# Mutations in a minibinder against a cupin type-2 domain-containing protein

Target, a cupin type-2 domain-containing protein: MSNLFPEPISNLPEADMPFSNYQAYLSQGENHQIIFMQFNEDIDLPEHSHESQWGIVLEGKIELTINGVKNIYTKGDRYFIEKDVKHSGKIFAGYADITFFNQKDRYNTKLKKQK

Starting binder: EKFFEEFSDILEDFGKDLLKALKEDDVEVYKKEGAKDYKDAEKALKNGDLISFFEALQKLMDKGGEKSFAKVFKKNQ

Backbone model:
């Protein structure tokens, strides 16, 4: 349950993802997005594709099937998914990473809301 | 939270690998278009300034560092 990411990372806008029980902080570049994220429950990632994606695993594990090849990535591992390559996966609770997307619009930020 | 204590080796190893790859495989970026951004990334990594580090990396990617990124992220496969 603890927030893995300290300030100033935790001061970044939050990424709006279609999941629950997560924390994701988005650093918006001109042509890229970098997301610092942590998941506190198991999540199935349906098969999809998009612009290139790079990941650095900080904690836990993720199972990724990339172009039909299944691999498990754990703390310290890096992975790369090329543009338009189909991939799916499974995030295991406790997983955290830093992910780069080679597009400026992979995710939207959460709008400021009345709390 | 001991983020920097626990993950500094991972981030330093990544940073060193990427900066080396840029220097070796993307000379135009390292010596010309991205020279300032390269130095900014190097300084930020040494100081543990992750936001500045990743901001500099994004600028390097904009200036043609894609080969170095692909190489570094495939190294652990």
């Amino acid at each position: 349950m603890s927030n893995l990411f300290p300030e100033p990372i935790s001061n970044l806008p939050e990424a709006d993802m279609p999941f629950s029980n997560y924390q994701a902080y988005l650093s918006q570049g001109e042509n890229h997005q970098i997301i610092f994220m942590q998941f506190n429950e198991d999540i199935d990632l349906p098969e999809h594709s998009h612009e290139s994606q790079w990941g650095i695993v900080l904690e836990g594990k993720i199972e990724l099937t990339i172009n039909g090849v299944k691999n498990i990535y754990t703390k310290g591992d890096r992975y790369f998914i090329e543009k338009d390559v189909k991939h799916s996966g499974k995030i295991f609770a406790g997983y955290a990473d830093i992910t780069f997307f080679n597009q400026k619009d992979r995710y939207n930020t959460k709008l400021k809301k009345q709390k | 939270e001991k983020f920097f204590e626990e993950f500094s080796d991972i981030l330093e190893d990544f940073g060193k690998d990427l900066l080396k790859a840029l220097k070796e495989d993307d000379v135009e970026v390292y010596k010309k278009e991205g020279a300032k951004d390269y130095k900014d990334a190097e300084k930020a990594l040494k100081n543990g300034d992750l936001i500045s580090f990743f901001e500099a990396l994004q600028k390097l990617m904009d200036k043609g560092g894609e080969k170095s990124f692909a190489k570094v992220f495939k190294k652990n496969q």

All structures and binding outcomes here were computed, not measured.

1. The predicted effect of E1D, F3M, D17H and F73V was far weaker binding than the starting design, which was kept. The mutant could not be placed reliably on the target. Originally, binder Phe3 had touched target Phe5, Pro6 and Ile9, binder Asp17 had paired with target Arg78, and binder Phe73 had covered a patch including target Trp54, Ile56 and Phe100. Valine is probably too small for that patch, although no mutation was isolated.

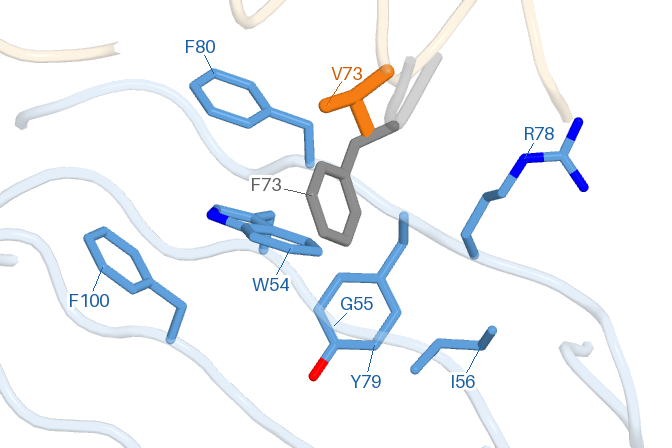
F73V near target Trp54, Ile56 and Phe100, with the old side chain gray, the new one orange and target residues blue. Here and below, any dashes link polar atoms that lie close in one sampled model; the text counts only contacts that most of the models share.

2. The model suggested that L50V left affinity about where it was, and it was not adopted. Binder Leu50 had only grazed target Ile9, whereas valine rested against Ile9 and Phe36. Binder Phe14 and Phe73 both lost contact with target Phe100, which may have offset the gain.

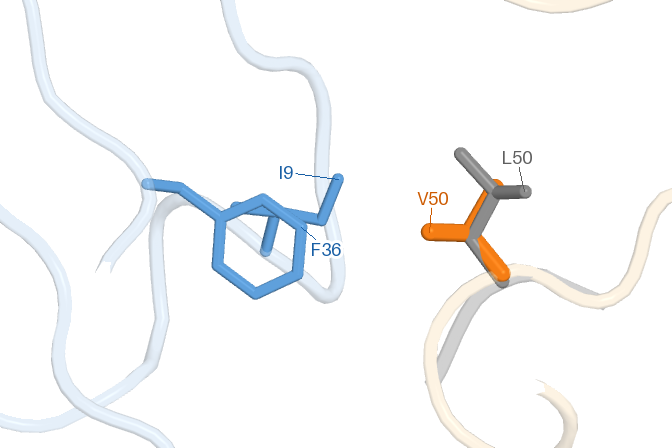
L50V beside target Ile9 and Phe36.

3. With F7H, F54L, Q58D and D62E, predicted affinity fell, and the starting design remained in place. Binder His7 gained hydrogen bonds to target Glu59 and the Leu58 backbone, but the smaller binder Leu54 no longer reached target Ile98 or Phe100. Binder Asp58 lost target Ile34, and binder Glu62 lacked the earlier hydrogen bonds to target Asn31 and His32. The new polar contacts apparently did not compensate.

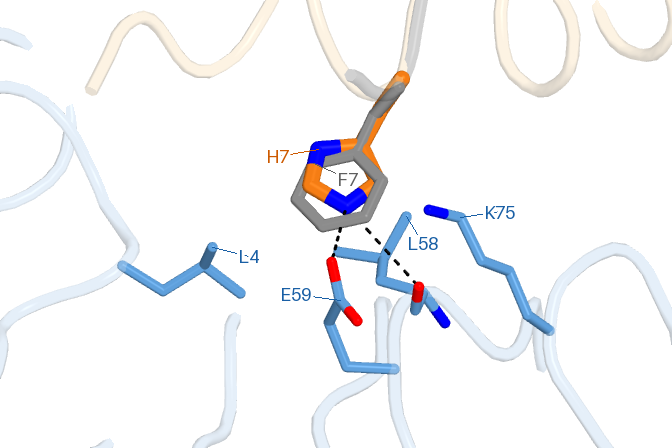
F7H among target Leu4, Leu58, Glu59 and Lys75.

4. The binder carrying E1Y, F14L, D17Q and N76R roughly matched the starting design in predicted binding and was set aside. Binder Tyr1 reached target Pro6, and binder Arg76 formed a salt bridge with target Asp77. However, binder Leu14 retained only target Ile56, and the salt bridge from position 17 to target Arg78 became a hydrogen bond. Gains and losses plausibly cancelled.

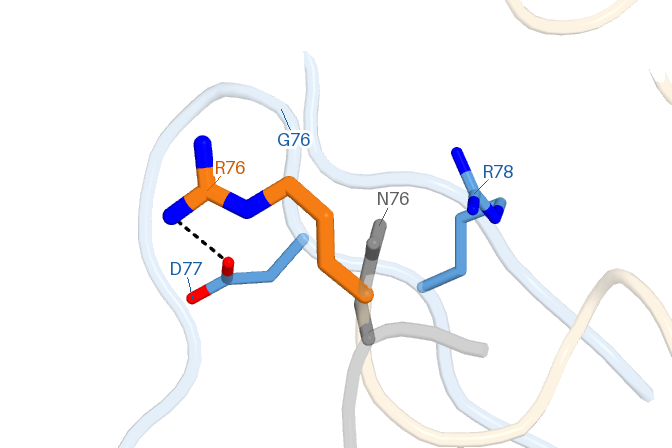
N76R beside target Gly76, Asp77 and Arg78.

5. As a result of A70D, predicted affinity increased, and this mutant became the best design so far. Binder Ala70, in helix 4, had scarcely reached target Trp54 and Phe80. Aspartate lay against Phe80 and hydrogen-bonded to target Ser52 and Asn102. A carboxylate can engage polar groups as a methyl cannot, which probably outweighed the packing lost by neighboring binder Phe69.

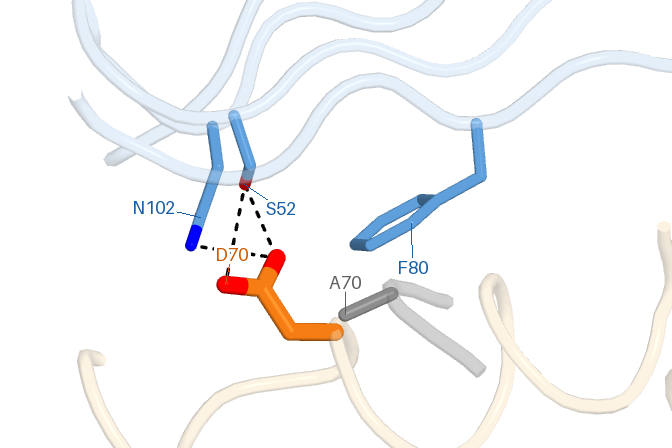
A70D near target Ser52, Phe80 and Asn102, with the old binder laid onto the new pose.

6. Together, F14H, I51L, D70A and F73L reduced modeled target engagement relative to the best design so far and were discarded. D70A removed the hydrogen bonds just gained. Binder His14 and Leu73 both lost target Phe100, although the histidine hydrogen-bonded to target Arg78 and the Gly76 backbone. Given the previous mutant, the reversion to alanine likely contributed.

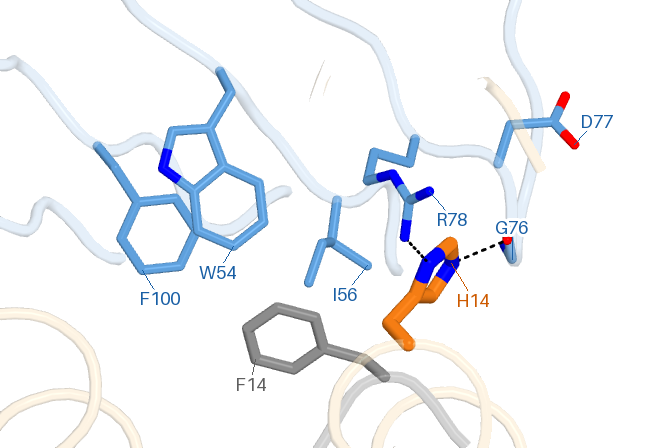
F14H among target Ile56, Gly76, Arg78 and Phe100.

7. Modeling indicated that K2D left affinity essentially unchanged, so binder Lys2 was retained. The lysine had touched target Leu4 and formed a salt bridge with target Glu59, while aspartate made no lasting contact. Either that bridge was worth little, or new contacts from binder Phe3 and Gln58 made up for it.

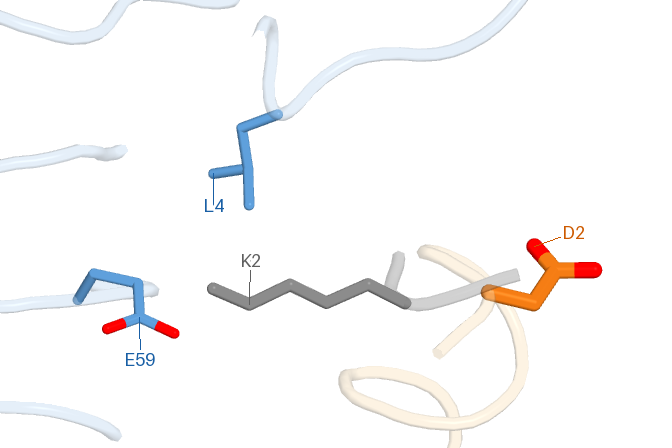
K2D near target Leu4 and Glu59.

8. With E12K, L18I, Q58H and G65V, predicted affinity rose, and all four were carried forward alongside A70D. Of these positions, only 58, in helix 3, steadily contacted the target. Histidine kept glutamine's hydrogen bonds to target Ser27 and His32, lost one to the Gln28 backbone, and added packing against Ser27 and Ile34. A polar ring may suit this partly polar, partly hydrophobic strand surface, but Q58H was not tested alone.

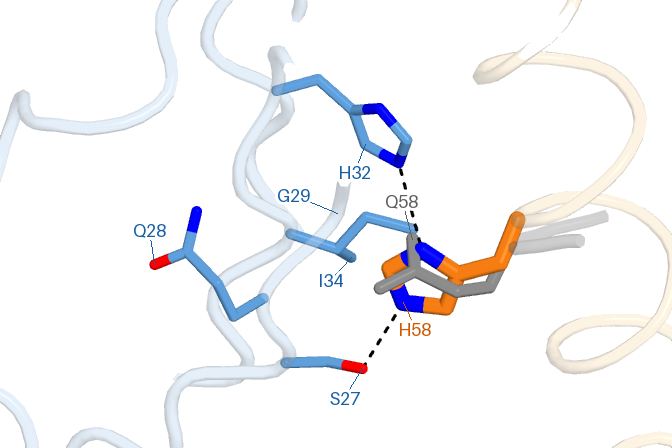
Q58H beside target Ser27, His32 and Ile34.

9. A binder bearing F3T, I10Y, L11D and D62N was predicted to bind far more weakly than the best design so far and was dropped. No dependable bound structure emerged. In helix 1, binder Phe3 had rested on target Phe5, Pro6 and Ile9, binder Ile10 on target Lys75 and Gly76, and binder Leu11 on target Ile98. Adding polarity and charge to this hydrophobic face was probably costly.

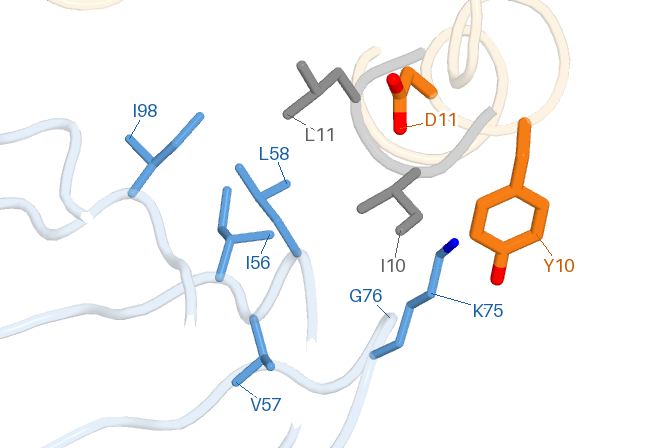
I10Y and L11D laid onto the earlier design's pose, near target Leu58, Lys75, Gly76 and Ile98.

10. Following F7M, D70V, V72W and F73W, predicted affinity decreased sharply, and none was kept. The mutant's position on the target was uncertain. Valine could not supply the hydrogen bond that binder Asp70 had by then formed with target Trp54. Adjacent tryptophans may also have crowded the surface around target Arg78, where binder Val72 and Phe73 had fitted.

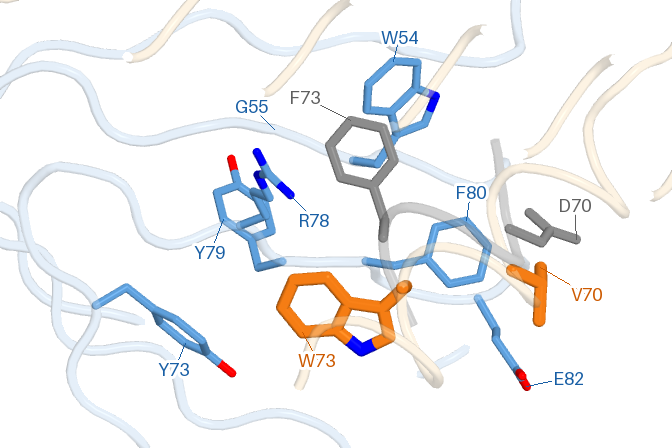
F73W and D70V near target Trp54, Arg78, Tyr79 and Phe80.

11. The computed effect of F4I, F14I, F54I and Q77W was reduced binding, leaving the best design so far unchanged. Each isoleucine reached less of the target than the phenylalanine it replaced: position 4 lost target Pro6, and positions 14 and 54 both lost target Phe100. Binder Trp77 also lacked glutamine's hydrogen bond to the target Phe80 backbone. Any of these losses could have mattered.

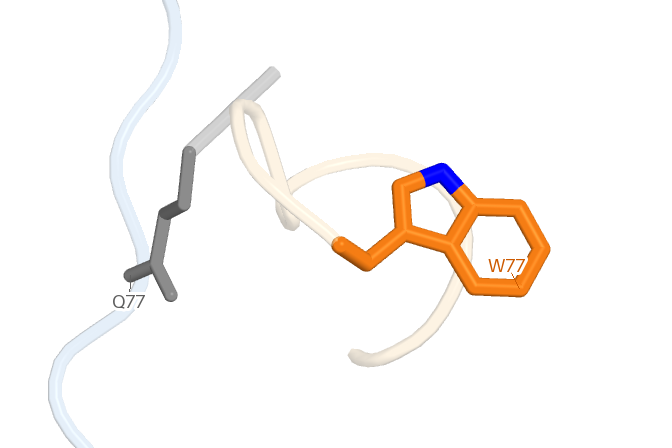
Q77W, with the old binder laid onto the new pose and no target residue close enough to draw.

12. The model suggested that F14R, D62Q, E66Y and F73I left affinity much lower, and the mutant was rejected. It had no well-defined binding mode. Binder Phe14 and Phe73 had shared target Ile56, Arg78 and Phe100. Arginine at 14 would bring a like charge toward target Arg78, and isoleucine at 73 would cover less surface, so both were plausible causes.

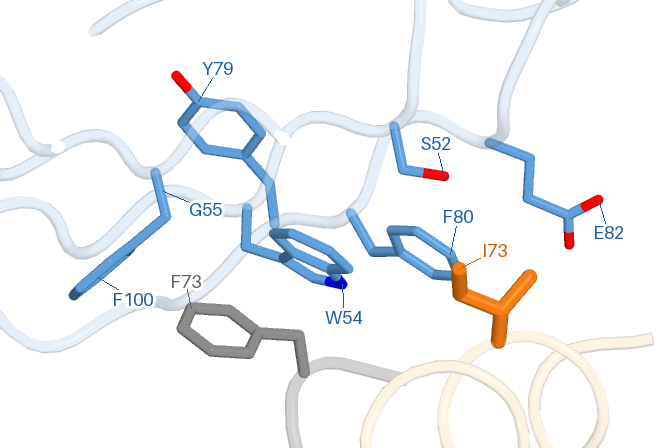
F73I laid onto the earlier design's pose, near target Trp54, Tyr79 and Phe100.

13. With E33P, H58D, M61F and D70A, expected affinity fell steeply, and the mutations were abandoned. Binder Asp58 lacked histidine's hydrogen bonds to target Ser27 and His32, and binder Ala70 lost the bond to target Trp54. Binder Phe61 exchanged target Ile34 for Trp54. The missing hydrogen bonds probably contributed, and proline may have disturbed helix 2, away from the interface.

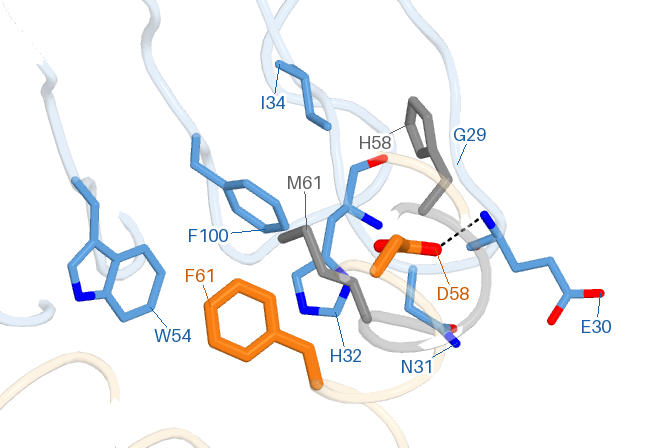
H58D and M61F among target His32, Ile34, Trp54 and Phe100.

14. The binder carrying F7M, D9K, D25E and K31E outperformed the best design so far in predicted binding and replaced it. Binder Met7 kept target Leu58 and gained Phe5 while leaving Leu4 and Lys75; the other mutated residues made no steady target contact. Binder Phe3 and Ile10 also reached target Leu58. Flexible methionine may have let helix 1 settle differently, although the charge changes could have helped too.

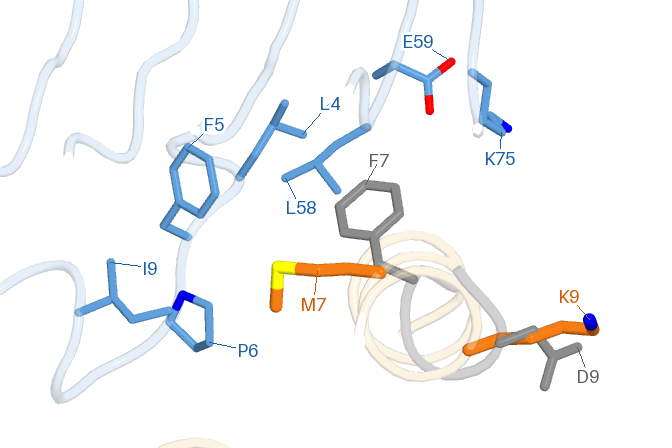
F7M and D9K, with target Leu4, Phe5, Leu58 and Lys75.

15. As a result of M61Y, predicted affinity decreased greatly, so methionine stayed. Binder Met61 had nestled against target His32, Ile34 and Phe100. Tyrosine kept His32, touched target Trp54 and hydrogen-bonded to target Asn102, but left Ile34 and Phe100. This site appeared to need a flexible hydrophobic chain more than an added hydrogen bond.

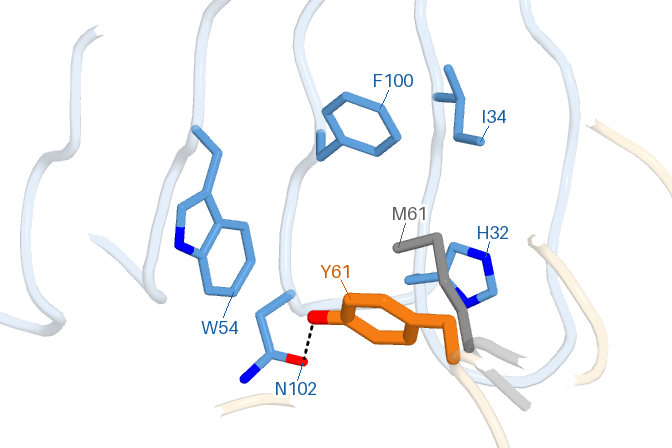
M61Y among target His32, Ile34, Trp54, Phe100 and Asn102.

16. The combined effect of I51F, F54L, F69L and D70Y was a large drop in modeled engagement, and none was adopted. Binder Phe51 simply kept target Pro8. Binder Leu54 lost target Ile34 and Phe100, binder Leu69 also lost Phe100, and binder Tyr70 made no hydrogen bond to target Trp54. Thinner packing and the missing bond probably both counted.

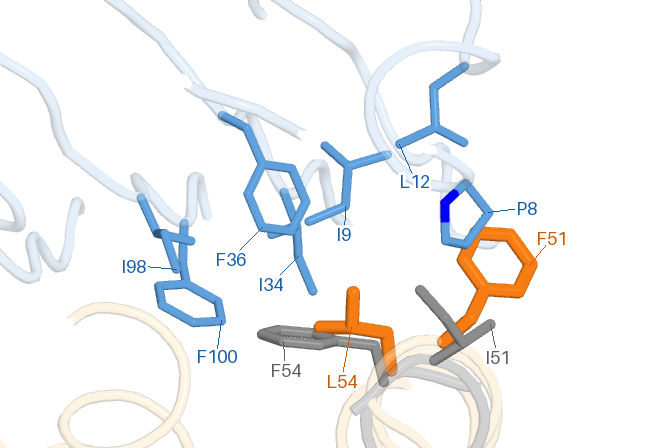
F54L and I51F near target Pro8, Ile34, Phe36 and Phe100.

17. According to the model, F3N, L57K, D62N and E66L left affinity far lower, and the best design so far stood. The complex could not be modeled with confidence. Binder Phe3 had covered target Leu4, Phe5 and Leu58, and binder Leu57 had met target Phe100. Asparagine and lysine were presumably poor partners for these nonpolar surfaces.

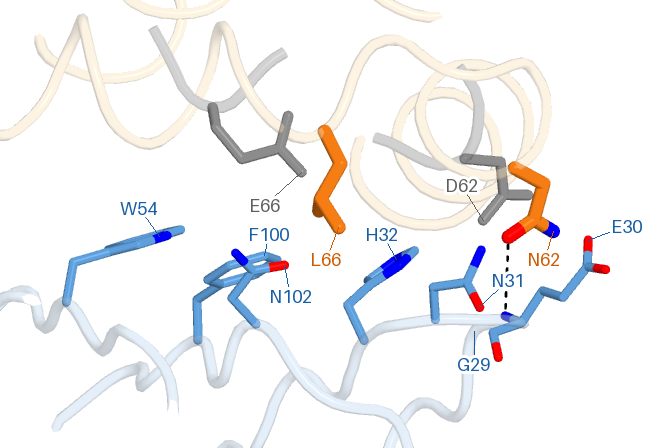
D62N and E66L near target Glu30, Asn31, Trp54 and Asn102.

The best design overall came from mutant 14 and carried F7M, D9K, E12K, L18I, D25E, K31E, Q58H, G65V and A70D. It was predicted to bind far better than the starting design, through a confidently modeled interface.

Final binder: EKFFEEMSKILKDFGKDILKALKEEDVEVYEKEGAKDYKDAEKALKNGDLISFFEALHKLMDKGVEKSFDKVFKKNQ

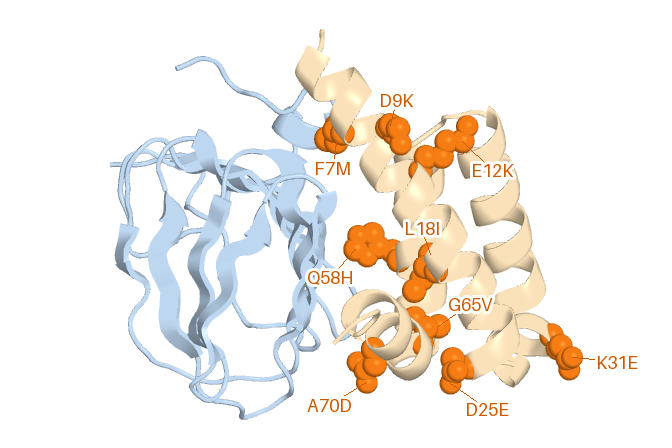
The final complex, with the target pale blue, the binder pale orange and side chains that differ from the start as orange spheres.

The predictions favored a broad hydrophobic face against the target's strands. Binder Phe14, Phe54, Leu57, Met61, Phe69 and Phe73 surrounded target Phe100, while binder Phe3, Met7 and Ile10 gathered at target Leu58. Methionine was preferred to tyrosine at 61, and phenylalanine appeared best at 54 and 73, although those two positions were only changed in combination with others. Leucine at 14 was tolerated in one such combination.

Among polar residues, the predictions favored a hydrogen-bonding aspartate at binder position 70 and, less certainly, histidine at 58 facing target Ser27 and His32. They disfavored mutants that put polar or charged side chains on the hydrophobic face, aromatic rings at 61, smaller side chains at 54 or 73, or aspartate at 58, as well as those that gave up binder Asp70.